# Tuning a Minibinder Against a Vibrio Protein

Our target was a putative acyl-CoA N-acyltransferase from Vibrio.

Target sequence: MQKLTVIECKKDSPFVEPLEALFQQSWADFTFLNSGAFSSDLPPVFAALIGEKLAGGLSFTRHQAPNSERDAIWVNALSVLPEYRGRGIASHLLKYAVESITAHHLPFLYAYTNVPELYLSLGWFKMDIECEPEHCVMCLPLS

Starting binder: NLTPEEEREAGMEILRRIAKERGLTEEEEEKAQTVLFMLLEEYPGNLEVVESVLRGYVEHLQEQRAQ

The predicted pose of the binder on its target:
Amino acid sequence: MQKLTVIECKKDSPFVEPLEALFQQSWADFTFLNSGAFSSDLPPVFAALIGEKLAGGLSFTRHQAPNSERDAIWVNALSVLPEYRGRGIASHLLKYAVESITAHHLPFLYAYTNVPELYLSLGWFKMDIECEPEHCVMCLPLS
Amino acid sequence: NLTPEEEREAGMEILRRIAKERGLTEEEEEKAQTVLFMLLEEYPGNLEVVESVLRGYVEHLQEQRAQ
Repeated sequence: MQKLTVIECKKDSPFVEPLEALFQQSWADFTFLNSGAFSSDLPPVFAALIGEKLAGGLSFTRHQAPNSERDAIWVNALSVLPEYRGRGIASHLLKYAVESITAHHLPFLYAYTNVPELYLSLGWFKMDIECEPEHCVMCLPLS
Repeated sequence: NLTPEEEREAGMEILRRIAKERGLTEEEEEKAQTVLFMLLEEYPGNLEVVESVLRGYVEHLQEQRAQ
């Protein structure tokens, strides 16, 4: 019975390369370098482990808020390996993300997703703005 | 065109209209008001976006009530 653990993935972690490769399966151009990961301006990269094996992860980026000139923080990437899906790992990662963002004193956290049901269950809401087909912007009030 | 005070008043009128249209509870209205003021600060001068996002938030609250 292997245990789920969520860790902060530092830039020198052995999980950085496997996690980057996981994100690239969904977003071919993804790199931690281009997302600005490991900067003091962003919350940590999170890795989810089952035992000692990588099961998934979450990363942030800085980008303009929807329909705004103001900078905001977005959950940039969230992925779980197929063999580990259905165990609540994505929800766990999002809960760690939300806890970590409180130190940044922002009014909202944003995500762009094709799986809004995951976010809705955690208190995020869908913004009514134009998006690509099957995608939406999710918003979480942080007060 | 609007001062910050006028913008807050316009935002409160939007919320009152939504509350009446959707039948918000007192608790739901209080939550929506908090989010309204956060939206007014995040989207200054853009009441159209503020209203649209606030309606999405209200819809979310009512879906949670139905569950």

Every structure and binding outcome here was computed by a model, not measured.

## Round 1: Met38Trp and Val53Ile

We began with two binder residues. Met38, in helix 2, lay against the target's Pro107, Phe108, Pro141 and Ser143, and Val53, in helix 3, against its Phe125 and Met127. The model said that Met38Trp with Val53Ile weakened the interface, so the starting binder remained our working design. No reliable structure emerged, leaving crowding only a guess.

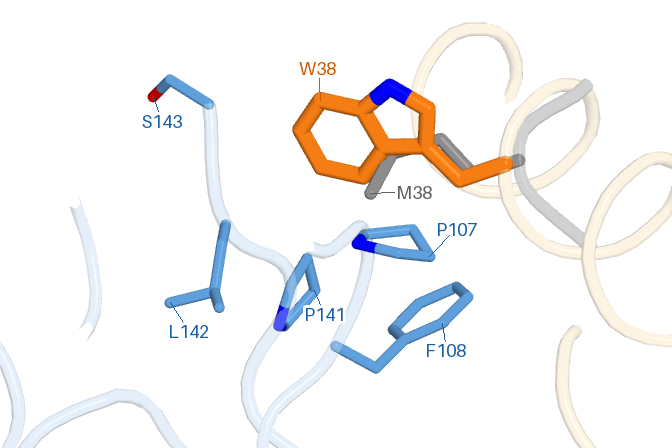
Met38Trp, with the old side chain gray, the new one orange, and target residues, including Phe108 and Pro141, blue. The close-ups each come from a single predicted structure, whose polar contacts are dashed; the description keeps to bonds found in a majority of the models.

## Round 2: Val58Ala

Binder Val58, in helix 3, had no lasting contact with the target. The predicted consequence of Val58Ala was that binding held, and the working design stayed put. Alanine made no steady contact either. Binder Ser52 lost a hydrogen bond to target Asp128, apparently at little cost.

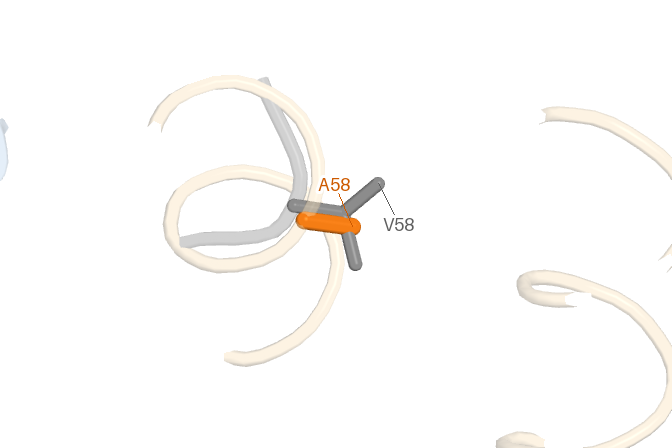
Val58Ala, with no target residue near enough to draw.

## Round 3: Gln64Ala

Farther along helix 3, Gln64 just grazed target Leu120. With Gln64Ala built in, the target was predicted to find an essentially unchanged partner, and the mutation was not kept. That touch vanished, along with the Ser52 hydrogen bond and a salt bridge from binder Glu42 to target Arg70, suggesting that none was essential.

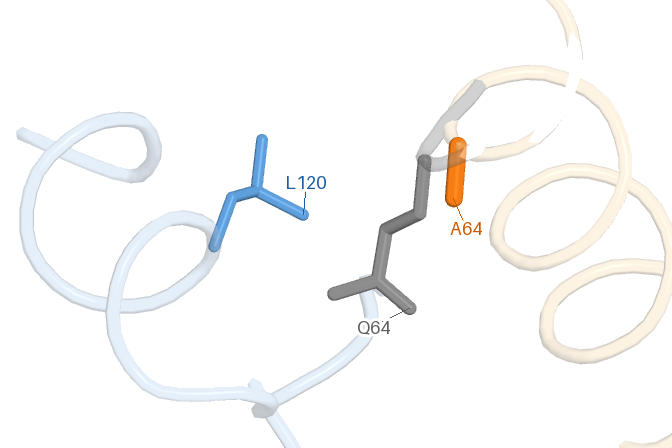
Gln64Ala beside target Leu120.

## Round 4: Gln64Met

The same glutamine, on the fringe of target Leu120, next became methionine. Given Gln64Met, the model expected about the same binding, so glutamine stayed. Even this long, oily side chain found no steady partner, so the position probably lay outside the useful interface.

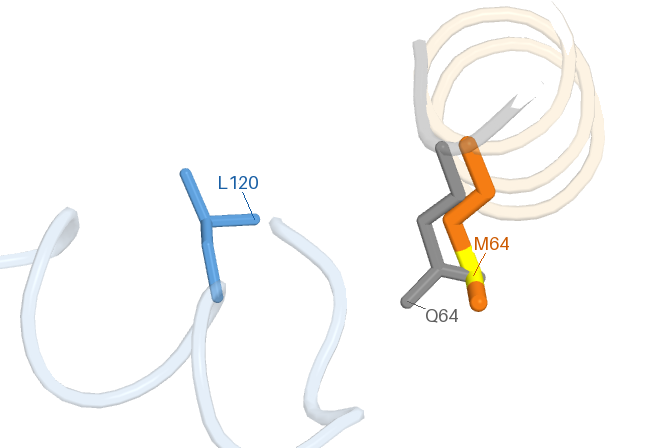
Gln64Met beside target Leu120.

## Round 5: Glu41Asn

Back in helix 2, Glu41 only brushed target Arg70. As for Glu41Asn, predicted binding was essentially unaffected, and the working design stood. Asparagine brushed the arginine too, so the negative charge seemed to add little.

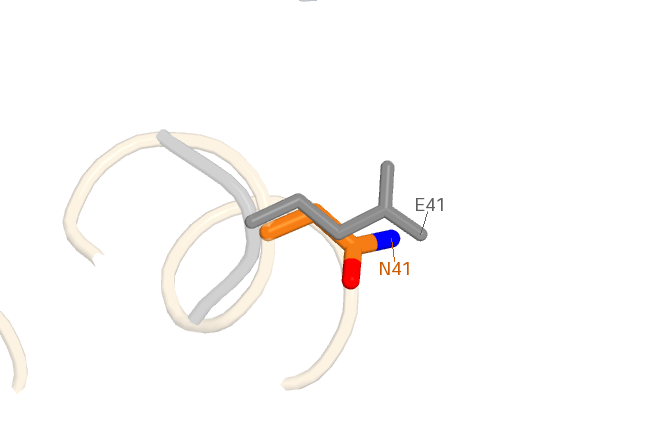
Glu41Asn, with no target residue within drawing distance.

## Round 6: Met38Ala and Glu42Ala

Binder Met38 covered the target patch around Phe108, while Glu42 touched that ring and paired with target Arg70. The variant carrying Met38Ala and Glu42Ala was computed to bind on par with the working design, and was not adopted. Both alanines still reached Phe108, and binder Pro44 settled against Arg70, perhaps offsetting the lost contacts.

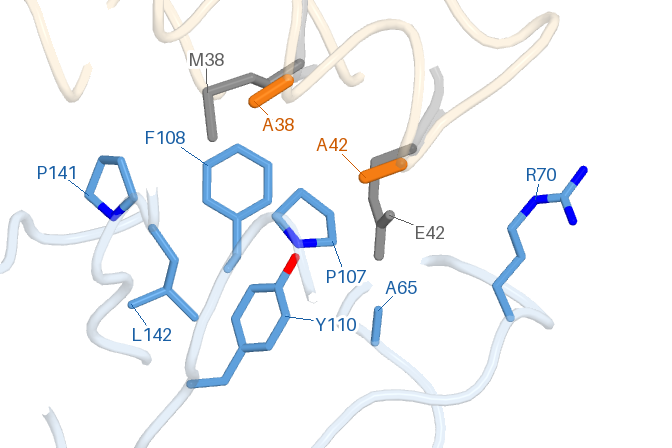
Met38Ala and Glu42Ala near target Arg70, Phe108 and Pro141.

## Round 7: Leu39Lys and Glu42Asp

Binder Leu39 and Glu42 both leaned on target Phe108, with Glu42 also bridging to Arg70. According to the model, Leu39Lys with Glu42Asp weakened the interface, and both were dropped. The binder could not be placed with confidence. A charge beside the aromatic ring may have been costly, or aspartate may have fitted poorly.

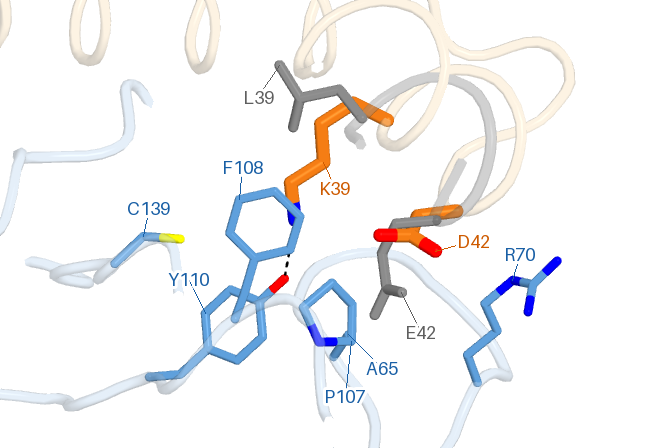
Leu39Lys and Glu42Asp near target Arg70, Phe108 and Tyr110.

## Round 8: Gly56Asp

Gly56, in helix 3, hardly reached the target's Phe125 and Lys126. The predicted consequence of Gly56Asp was that binding improved greatly, and this became the working design.

Aspartate rested against target Phe125, Met127 and Asp128, and hydrogen-bonded to the Asp128 backbone. Notice that this brought two negative charges together. Presumably the packing and the bond outweighed the repulsion, and replacing flexible glycine may also have steadied the helix. Meanwhile, binder Glu42 traded its salt bridge for packing and a hydrogen bond with target Tyr110.

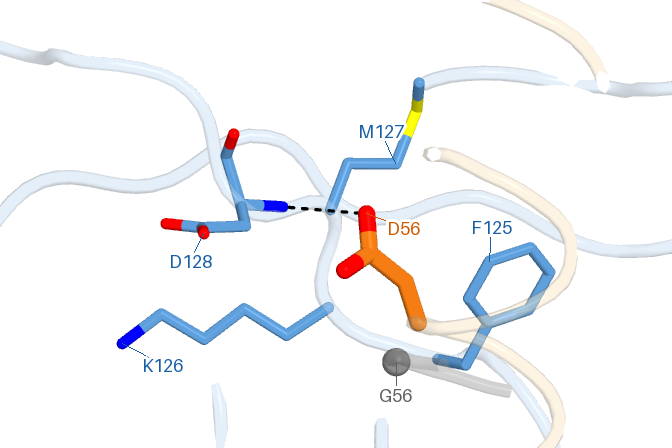
Gly56Asp with target Phe125, Lys126, Met127 and Asp128.

## Round 9: Glu42Ala

Binder Glu42 now lay against target Pro107, Phe108 and Tyr110, hydrogen-bonding to the tyrosine. With Glu42Ala engineered in, the target was expected to find a looser partner, so glutamate stayed. Alanine retained only Phe108, which suggested that glutamate's reach and polar tip mattered in this arrangement.

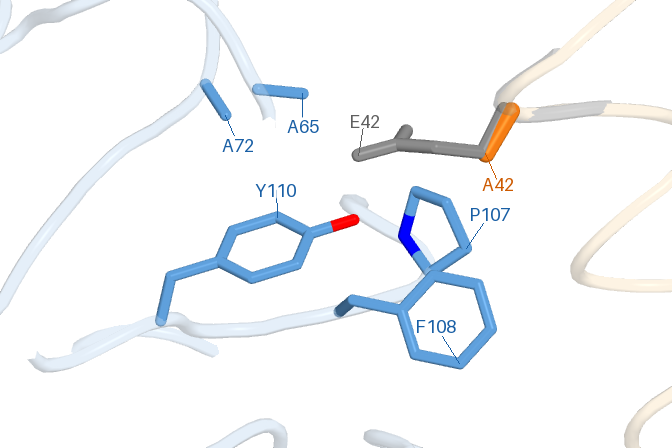
Glu42Ala near target Pro107, Phe108 and Tyr110.

## Round 10: Met38Trp

Binder Met38 nestled among target Pro107, Phe108, Pro141, Leu142 and Ser143. Given Met38Trp alone, the model expected sharply diminished binding, and the mutation was discarded. There was no trustworthy structure to inspect, but a broad, rigid ring plausibly could not fit where flexible methionine had.

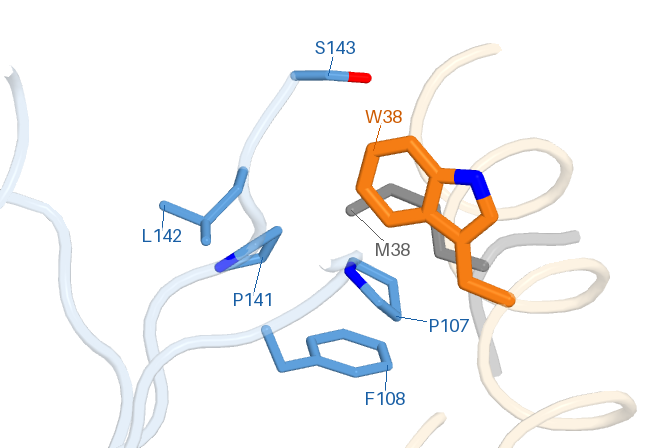
Met38Trp near target Pro107, Phe108 and Pro141.

## Round 11: Met38Ala and Val53Ile

Met38 occupied that same patch, and binder Val53 met target Phe125 and Met127. On the matter of Met38Ala with Val53Ile, predicted binding suffered badly, and neither was kept. Alanine held only Phe108, isoleucine kept valine's partners, and binder Glu42 stopped packing against target Tyr110. Lost packing or extra bulk at position 53 could have been responsible.

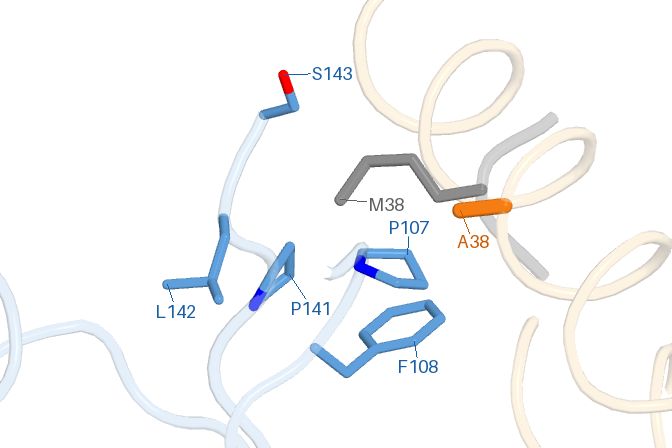
Met38Ala near target Pro107, Phe108 and Pro141.

## Round 12: Met38Ala and Leu39Ala

Binder Met38 and Leu39 shared target Phe108, with methionine also spanning the patch around Pro107 and Pro141. The variant combining Met38Ala and Leu39Ala was predicted to bind more strongly than the working design, and replaced it.

Both alanines touched Phe108, and binder Ala38 and Glu41 met Pro107, although helix 3 gave up some packing. Small, helix-friendly side chains may have let helix 2 seat better. But remember that Met38Ala had fared differently in other company, so the credit belonged to the pair.

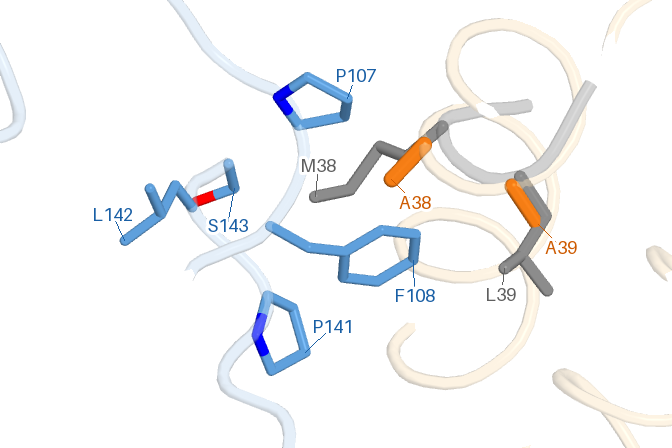
Met38Ala and Leu39Ala near target Pro107, Phe108 and Pro141.

## Round 13: Ala39Leu and Val53Leu

Binder Ala39 now sat on target Phe108, and Val53 on target Phe125. The model said that Ala39Leu with Val53Leu greatly weakened the interface, so the working design stood. No dependable placement emerged. Added bulk may have disturbed the fit, though we could not tell at which position.

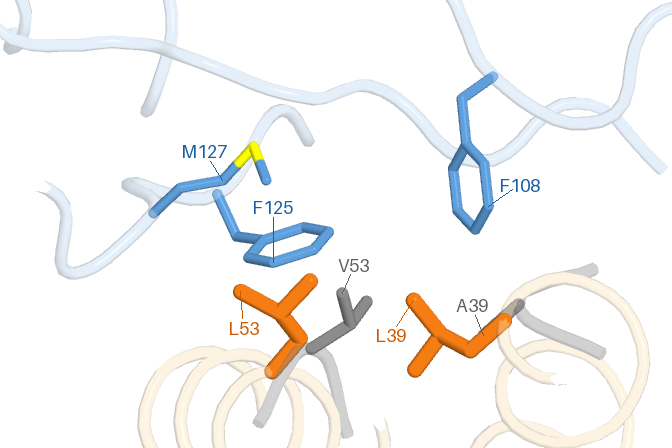
Ala39Leu and Val53Leu with target Phe108, Phe125 and Met127.

## Round 14: Tyr43Met

Tyr43, in the binder's loop, touched target Ser68 and hydrogen-bonded to Tyr110 and the backbone of Pro66. For Tyr43Met, the computed consequence was much worse binding, and tyrosine stayed. Methionine lay against target Asn67 but made neither bond, a likely reason for the loss.

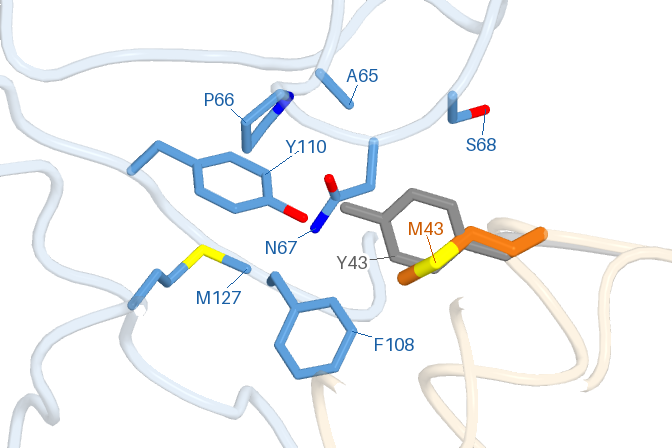
Tyr43Met near target Pro66, Asn67, Ser68 and Tyr110.

## Round 15: Tyr43Leu

That same tyrosine, linking target Pro66 and Tyr110, then became leucine. With Tyr43Leu installed, the target was predicted to find a far looser partner, and the mutation was set aside. The bound arrangement was uncertain, but leucine, like methionine, lacked the ring and hydroxyl this site appeared to favor.

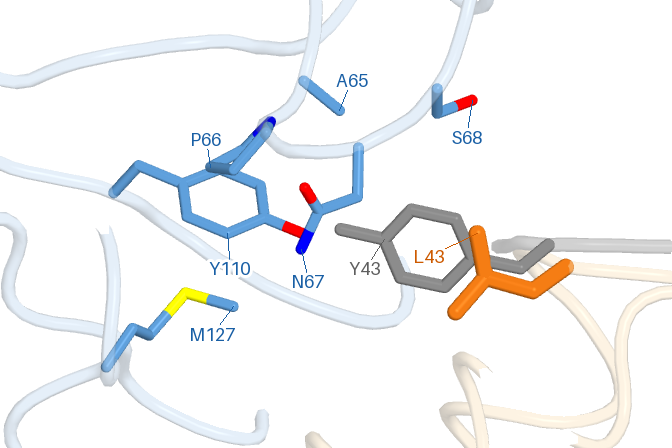
Tyr43Leu near target Pro66, Ser68 and Tyr110.

## Round 16: Ala39Ile and Glu42Tyr

Binder Ala39 touched target Phe108, while Glu42 met target Pro107, Phe108 and Tyr110, bonding to the last and, through its backbone, to Arg70. Given Ala39Ile with Glu42Tyr, the model expected greatly diminished binding, and neither was carried forward.

Tyrosine made broad contact, and binder Glu41 gained a salt bridge to Arg70. Yet position 42 lost its hydrogen bond to Tyr110, and isoleucine scarcely reached Phe108. The particular fit seemed to matter more than the breadth of contact.

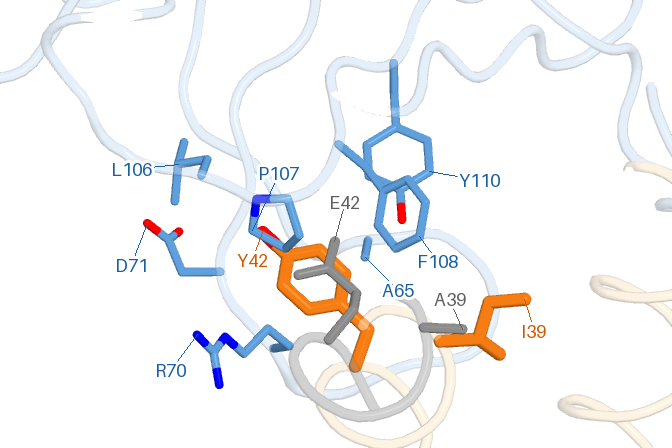
Ala39Ile and Glu42Tyr near target Arg70, Phe108 and Tyr110.

## Round 17: Ala39Arg and Pro44Tyr

Binder Ala39 rested on target Phe108, and loop residue Pro44 on target Arg70. As for Ala39Arg with Pro44Tyr, predicted binding suffered heavily, leaving the working design unchanged. Without a credible structure, we could only suspect that arginine crowded the ring or that losing proline loosened the loop.

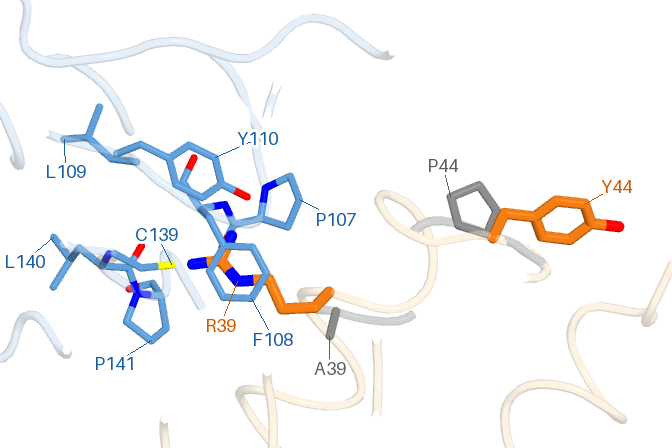
Ala39Arg and Pro44Tyr laid onto the earlier design's pose, near target Pro107, Phe108 and Tyr110.

## What This Target Wanted

The best design came from round 12 and carried Met38Ala, Leu39Ala and Gly56Asp. It was predicted to bind far better than the start, through a confidently modelled interface.

Final binder: NLTPEEEREAGMEILRRIAKERGLTEEEEEKAQTVLFAALEEYPGNLEVVESVLRDYVEHLQEQRAQ

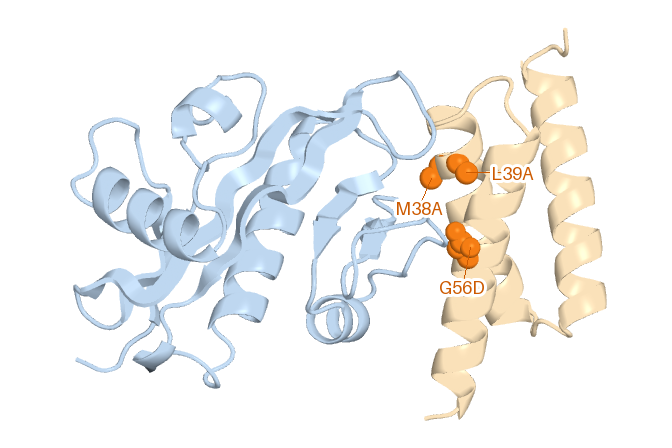
The final complex, with the target pale blue, the binder pale orange, and the changed side chains as orange spheres.

So what should you take home? On binder helix 3, the predictions favored aspartate over glycine at 56, reaching the backbone of target Asp128, while binder Val53, Tyr57 and His60 gathered around target Phe125. On helix 2, they favored Val35 and paired alanines at 38 and 39 against target Phe108. They also favored glutamate at 42 and tyrosine at 43, both hydrogen-bonding to target Tyr110, with Tyr43 bonding to the target's Pro66 backbone too.

The predictions argued against tryptophan at 38 and against methionine or leucine at 43. Variants with larger residues at 53, or bulky or charged replacements at 39, also lost ground, though those mutations were never tested alone. The mutations at 41, 58 and 64 made little predicted difference.